The target is an endonuclease/exonuclease/phosphatase domain-containing protein.

Target sequence: MRLATFNILHGRSLVDDRVDVDRFADAVRALDADVLALQEVDRDQPRSHRADLTAVAAEAAGAVEHRFVATLVGEPGVWTAPTGEHQPGRAAYGIAVVSRFPVSAWRTVLLPAPRTRVPVRFPGSRLPTLVRDEPRAALVARVDAPGGPLTVACTHLTFVPGRNLTQLVRLTRSLAAETPDGEPVVLLGDLNIDAPQAARTSGWRPLASAATFPVGEPARQLDHVLAHGAVRATEPGVAVDTGLSDHRALVVPVALGGEHHASPTRAHAADEDHAPPTAAVGEPRRRAARTVED

Starting minibinder sequence: QKKSPYISSSEYYALMDAGKGNTEASKARALKVLEKVFKRNGQDLEEYLEAVIAGKTDDPFSPDEIEGAKQLLKDYRAYKAKQ

A model of the two together, with the target as the first chain:
Amino acid sequence: MRLATFNILHGRSLVDDRVDVDRFADAVRALDADVLALQEVDRDQPRSHRADLTAVAAEAAGAVEHRFVATLVGEPGVWTAPTGEHQPGRAAYGIAVVSRFPVSAWRTVLLPAPRTRVPVRFPGSRLPTLVRDEPRAALVARVDAPGGPLTVACTHLTFVPGRNLTQLVRLTRSLAAETPDGEPVVLLGDLNIDAPQAARTSGWRPLASAATFPVGEPARQLDHVLAHGAVRATEPGVAVDTGLSDHRALVVPVALGGEHHASPTRAHAADEDHAPPTAAVGEPRRRAARTVED
Amino acid sequence: QKKSPYISSSEYYALMDAGKGNTEASKARALKVLEKVFKRNGQDLEEYLEAVIAGKTDDPFSPDEIEGAKQLLKDYRAYKAKQ
């Protein structure tokens, strides 16, 4: 199955500085993802023509399940934090998951920061902290995927160095603790963290290695697919220039373990982006001890 | 009471990139990015800096931050005068 993560910049293209909902739908369709994690998603915003971009993406992907979580409510200039209402009757901005497979459970993980103001340095002057960081969350779906259950988490971590590492540790520990033993977990998202540090900090396996930012001449991998448990890339991940956003989408074909087998022991480079295929048949996966209902 | 605006990931990276180096040109590029951030939030950077100095903001600022705001206001006015 194909997993993808895409920071969509509310559907805006840097080429024409416009949001075109049909172009966004076409970009999503071209990704051909079975499960797509989206960041910077508008809902009912004037700048994106009052579209529900999550619903547009779900239709374009041929998804049977989708969900949006607001991280900011209102419009630019009058943003407020969410009040706990999941589906506000107002314009919003957040994260989303669309899935071609049924989802048996959804949950939201809040990632509050102790301080909201962002330290910024200007050349030749001492700059006060004038700007705020956005509220952060993760949207978690337990997907009834081919080969068994897969937990997929979507997030958009802070760009603030160090704070993003704290958020990553908190999120990956929460995901591991709340997922039944023997069920795989994948974290999809814009982590705002370079690949070696994301792997080292989480202790999770990267399933893709490709620069994703900036879209035109990518130099950094800010978007990631991190795995825990019996899930692996079947082909190298690809960073796709979709024709919109300042990020490339990151797409990776994956397979769940229906059986397990020992991987050959190897000397590795400092980073390994994909597990090598293993030969031979392994044992059937054992039943999880307990799973969360719904 | 004036509120600190939100900065997006792309705006933050643009701000850090514009501010590279220690020149008047890099300062001008960084001020231009910061001005756009405030404008996107429906705010005026000069008015916000004046509010910081006057203590008319939702967020408290330390004496060191207020001195930084005075310097930034001076630099921003000089920047605008050259536009």

All structures and changes in binding described here are computed predictions, not measurements.

## Y48->F

The first variant made the substitution Y48->F in the binder's third helix, where the tyrosine rested against the target's L130.

This was predicted to stabilize the complex, so the variant became the baseline, the design on which further substitutions were made. F48 kept the same contact with L130. A leucine side chain offers nothing to a hydroxyl group, so the plain aromatic ring probably suited this nonpolar spot better.

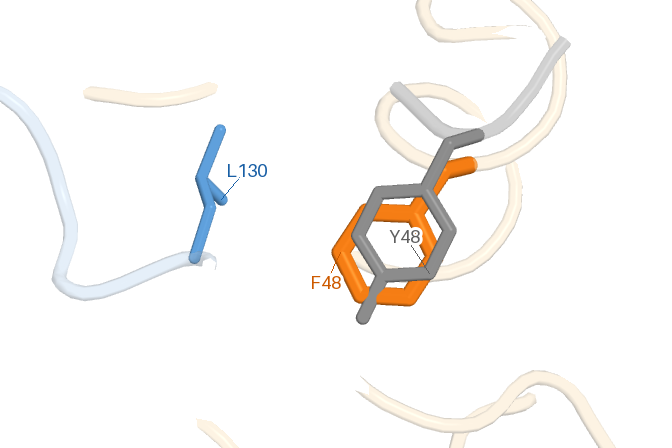
Y48->F beside the target's L130, with the old side chain in gray, the new one in orange and target residues in blue. The close-ups each come from a single predicted structure, whose polar contacts are dashed; a bond that most other predictions lack is treated as absent in the text.

## Y12->I, G19->I and F61->I

Three binder positions became isoleucine together. In the first helix, Y12 lay against the target's F159, and G19 only grazed the target's P123. F61, in a loop, packed against the target's R117 and L130.

The combination was predicted to destabilize the complex greatly and was dropped. I12 still touched F159 and I19 reached the target's V120, but I61 had no lasting contact. The whole binder shifted, separating its I7 from F159 and its Y6 from the target's D133 and E134. Replacing broad rings with shorter, branched side chains may have loosened the fit, though no single substitution can be blamed from this variant.

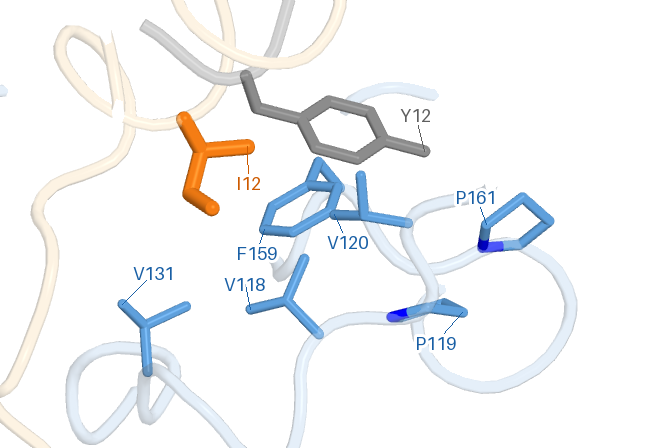
Y12->I with the target's V118, P119, V120, V131, F159 and P161.

## Y12->R

Here the binder's Y12, the ring lying against the target's F159, was changed on its own to arginine.

A large destabilization of the complex was predicted, and the tyrosine stayed. R12 still packed against F159, but the binder's S10 lost its hydrogen bond to the target's D246, and its Y13 came away from the target's L222. Both isoleucine and arginine had now reached F159 in variants that fared badly, so touching it was evidently not enough. This hydrophobic patch probably prefers a flat aromatic ring, and it would be a costly place to bury a charge.

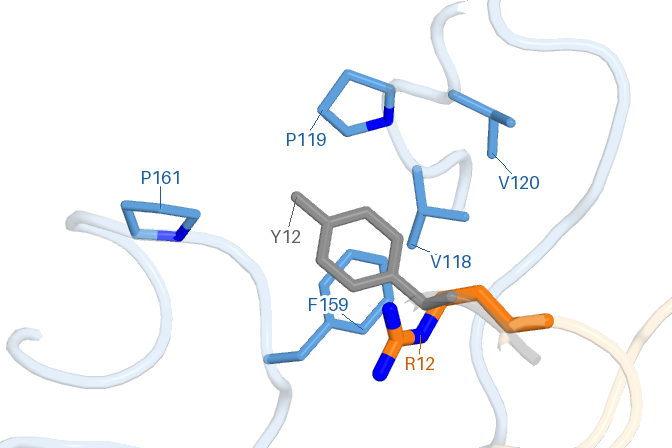
Y12->R with the target's V118, P119, V120, F159 and P161.

## S4->I, M16->Q and G68->L

The binder's S4, in the N-terminal loop, sat against the target's R117, V131 and R132 and hydrogen-bonded to the backbone of L130. M16 in the first helix just brushed the target's V120, while G68 in the fourth made only glancing contact with the target's R126 and P128.

Together, these substitutions were predicted to stabilize the complex, and all three entered the baseline. I4 kept the serine's packing partners and formed a backbone hydrogen bond to R132. Q16 hydrogen-bonded to the backbone of the target's R121, and L68 filled out the contact with R126 and P128. The binder's D58 also gained a salt bridge to R132. More nonpolar surface and a well-placed amide could each have helped, but their contributions cannot be separated.

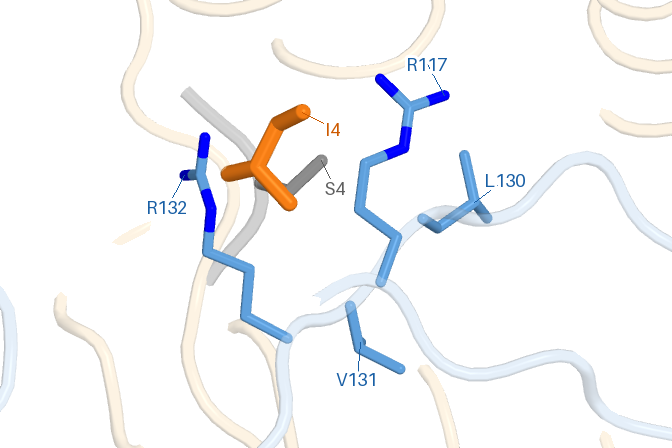
S4->I with the target's R117, L130, V131 and R132.

## D58->K

This substitution reversed the charge of the binder's loop residue D58, which formed the salt bridge with the target's R132.

The predicted stability of the complex hardly moved, and the baseline was kept. K58 found no stable partner, and the binder's D59 and F61 lost their contacts with the target's R117, while small packing gains appeared elsewhere. Either those gains made up the difference or the salt bridge was worth little, as is common for ion pairs exposed to water.

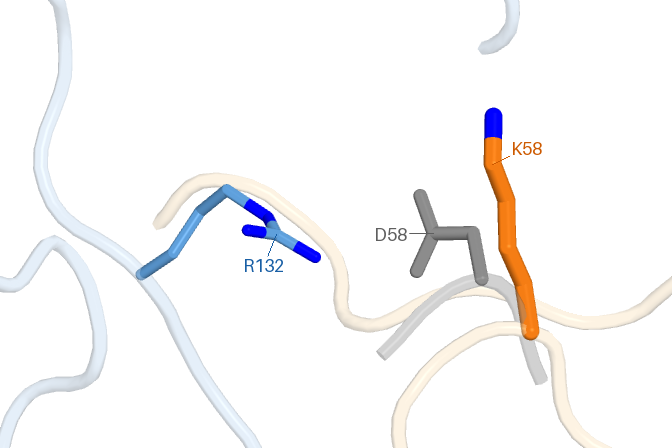
D58->K near the target's R132.

## I7->W

The binder's I7, in the N-terminal loop, packed against the target's V131 and F159, while its backbone hydrogen-bonded to that of R132. This variant put tryptophan there.

The change was predicted to destabilize the complex severely, so I7 remained. W7 preserved the backbone bond and the contact with V131 but no longer met F159. With the main chain held in place, the bulky indole probably could not fit the space that isoleucine filled between these hydrophobic residues.

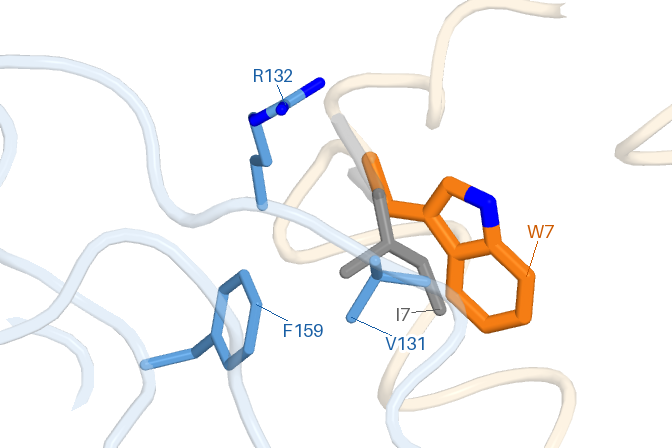
I7->W with the target's V131, R132 and F159.

## R40->T

R40, in the binder's second helix, sat close to the target's R47, bringing like charges together. It was replaced by threonine.

The complex was predicted to be about as stable as before, and the substitution was not kept. T40 made no consistent contact with the target. Removing a repulsion can help, but these flexible arginines may already have been well screened by water.

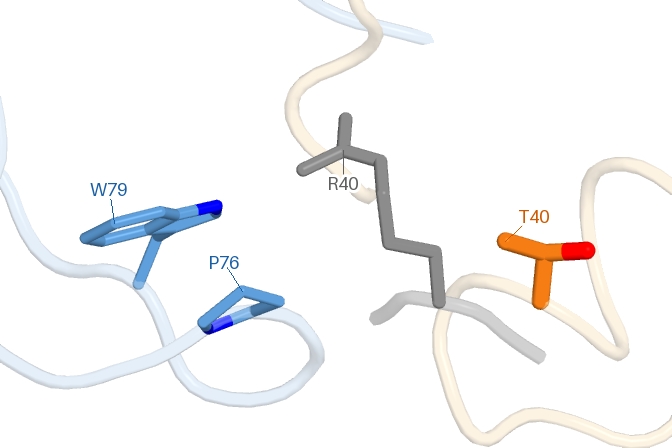
R40->T with the target's P76 and W79.

## L72->N

In the binder's fourth helix, L72 packed against the target's F122 and L127. Asparagine brought a polar side chain of similar size to this position.

This was predicted to destabilize the complex, and the leucine was retained. N72 only skimmed the target's R126, L127 and P128, and the binder's K27 and A30 also lost touch with F122. The leucine seems to have held together a hydrophobic cluster around that ring, a role for which an amide is poorly suited.

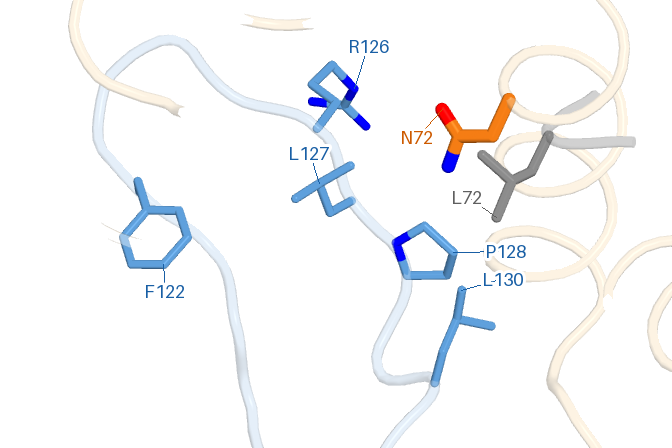
L72->N with the target's F122, R126, L127, P128 and L130.

## V52->L

V52, in the binder's third helix, was just within reach of the target's L130. The substitution lengthened it to leucine.

No appreciable change in stability was predicted, so the baseline stood. L52 packed against the target's P128, and the binder's L68 picked up the target's L127, while its S9 slipped away from F159. There was apparently room for a larger hydrophobic group here, but little reward for it.

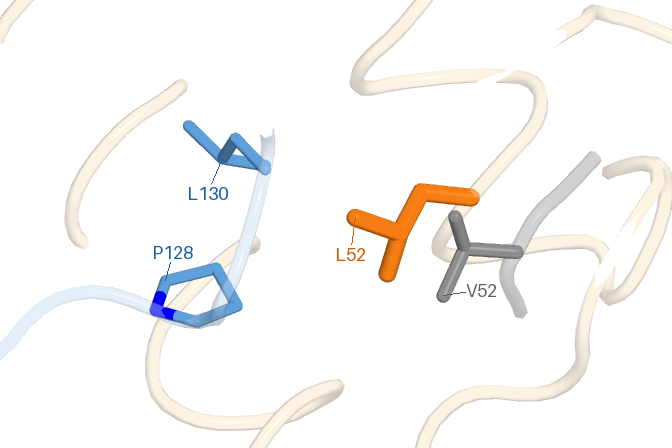
V52->L with the target's P128 and L130.

## P5->E, S10->Y and V52->R

The binder's P5, in the N-terminal loop, made a backbone hydrogen bond with the main chain of the target's R132. S10 in the first helix hydrogen-bonded to the target's D246, and V52 made its faint contact with the target's L130.

This variant was predicted to destabilize the complex sharply and was discarded. It could not be placed on the target with any confidence, so no new contacts can be described. Losing proline's rigidity, crowding D246 with a ring and putting a charge near L130 are all possible causes, none tested alone.

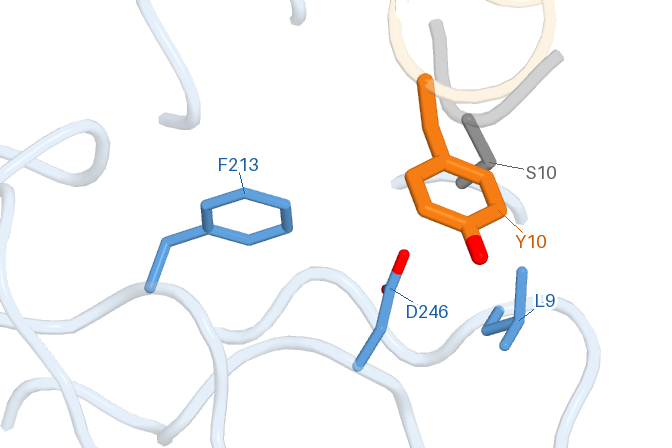
S10->Y, with the variant laid onto the baseline's pose, beside the target's L9, F213 and D246.

## D58->E

The binder's D58, salt-bridged to the target's R132, was changed again, this time keeping its charge on a longer side chain.

The predicted stability was essentially unchanged, and D58 stayed. E58 maintained the salt bridge, although the binder's D59 lost its own to the target's R117. With aspartate, glutamate and lysine faring alike, position 58 appeared to contribute little.

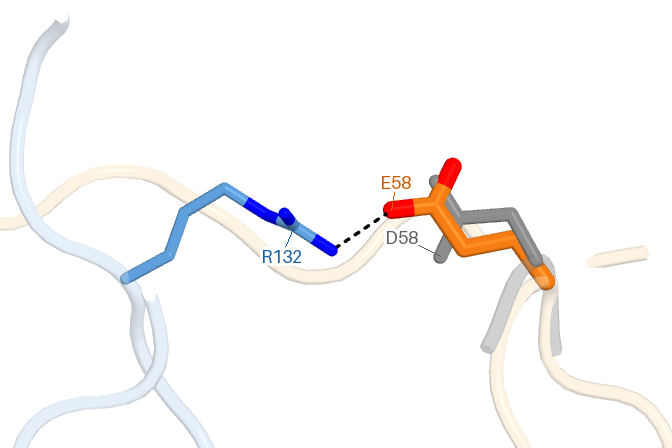
D58->E near the target's R132.

## D59->Y

Next along the binder's loop, D59 formed a salt bridge with the target's R117. This variant exchanged it for tyrosine.

The substitution was predicted to destabilize the complex substantially and was left behind. Y59 packed against R117 and hydrogen-bonded to it, but the binder's P60 lost its backbone hydrogen bond to that arginine, and its F61 left R117 and T129. The missing salt bridge is unlikely to be the whole explanation, since it also vanished harmlessly in both variants at position 58. More plausibly, the large ring disturbed how the loop sat against R117.

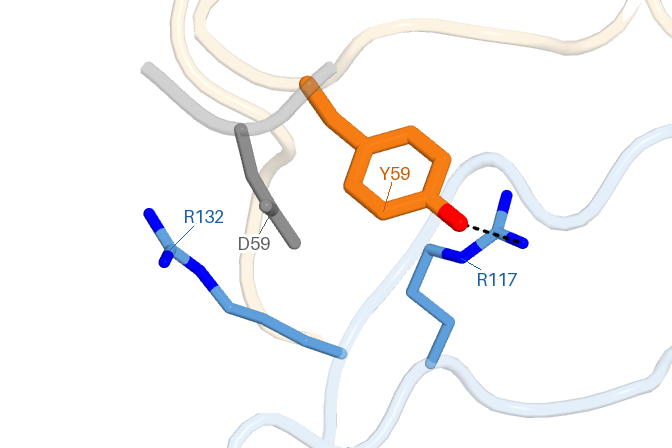
D59->Y with the target's R117 and R132.

## V37->I

V37, in the binder's second helix, lightly brushed the target's V131. Isoleucine enlarged it by one carbon.

This was predicted to neither stabilize nor destabilize the complex noticeably, and the baseline remained. I37 had no persistent contact with the target, suggesting that the position lay too far out for a small extension to matter.

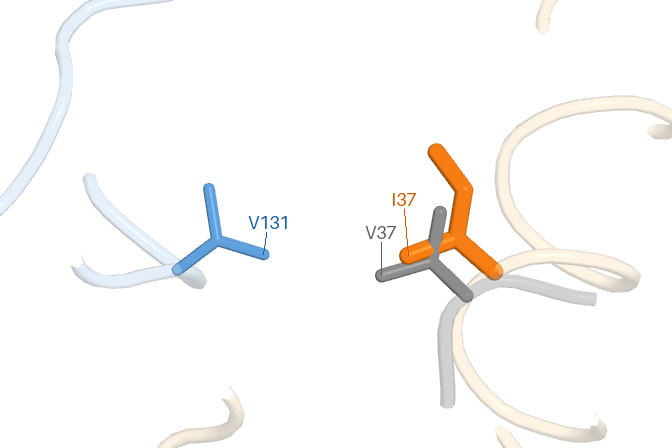
V37->I near the target's V131.

## S9->Q

S9, near the start of the binder's first helix, lay against the target's F159. It was replaced with glutamine.

The substitution was predicted to stabilize the complex and was kept. Q9 still packed against F159 and also hydrogen-bonded to the target's H156, D190, N192 and H247. Serine had reached H156 or N192 in only some earlier models. Glutamine's extra length, with an amide that both donates and accepts hydrogen bonds, probably let it engage this polar pocket more fully, outweighing the loss of the bond between the binder's S10 and the target's D246.

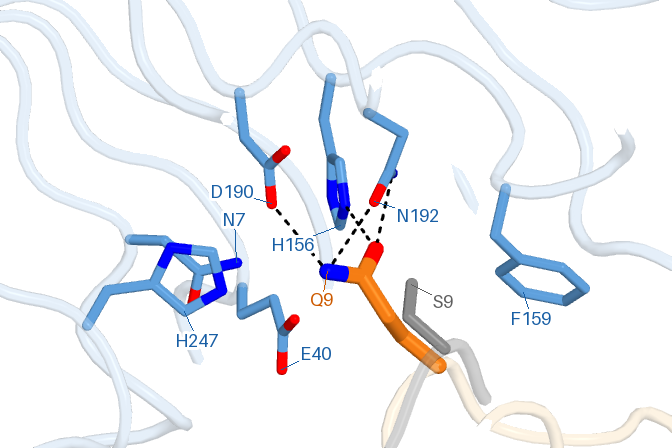
S9->Q with the target's N7, E40, H156, F159, D190, N192 and H247.

## The final design

The best design carried S4->I, S9->Q, M16->Q, Y48->F and G68->L. Its interface was modelled with confidence, and its complex was predicted to be far more stable than the starting one.

Final sequence: QKKIPYISQSEYYALQDAGKGNTEASKARALKVLEKVFKRNGQDLEEFLEAVIAGKTDDPFSPDEIELAKQLLKDYRAYKAKQ

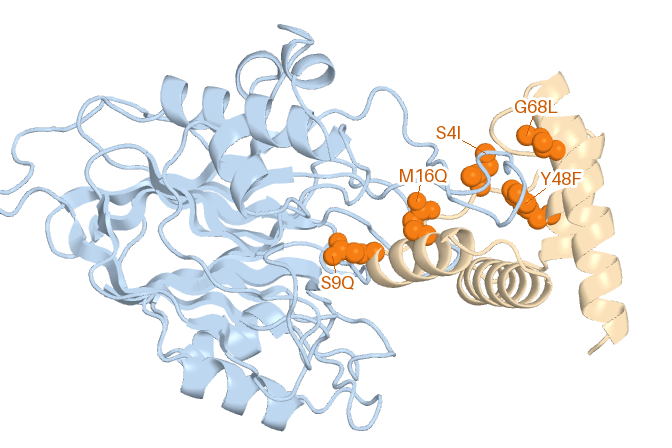
The final complex, with the target in pale blue, the binder in pale orange and the side chains that differ from the start as orange spheres.

## What this target wants

The predictions favor a binder that grips the target's long loop from R117 to E134, pairs its own positions 5 and 7 with the backbone of R132, and fits closely around F159. On the binder, they favor a compact hydrophobic residue at 7, an aromatic ring at 12, phenylalanine at 48 against the target's L130, and leucine at 72 against F122 and L127. I4, Q16 and L68 helped as a group.

For polar contacts, the models favor glutamine at binder position 9, reaching the pocket around the target's H156 and D190, and aspartate at 59 in the loop beside R117. Binder positions 37, 40 and 58 seemed indifferent to the changes tried, as did 52 to leucine. The predictions argue against bulky rings at 7 or 59, a positive charge at 12, and a polar side chain at 72.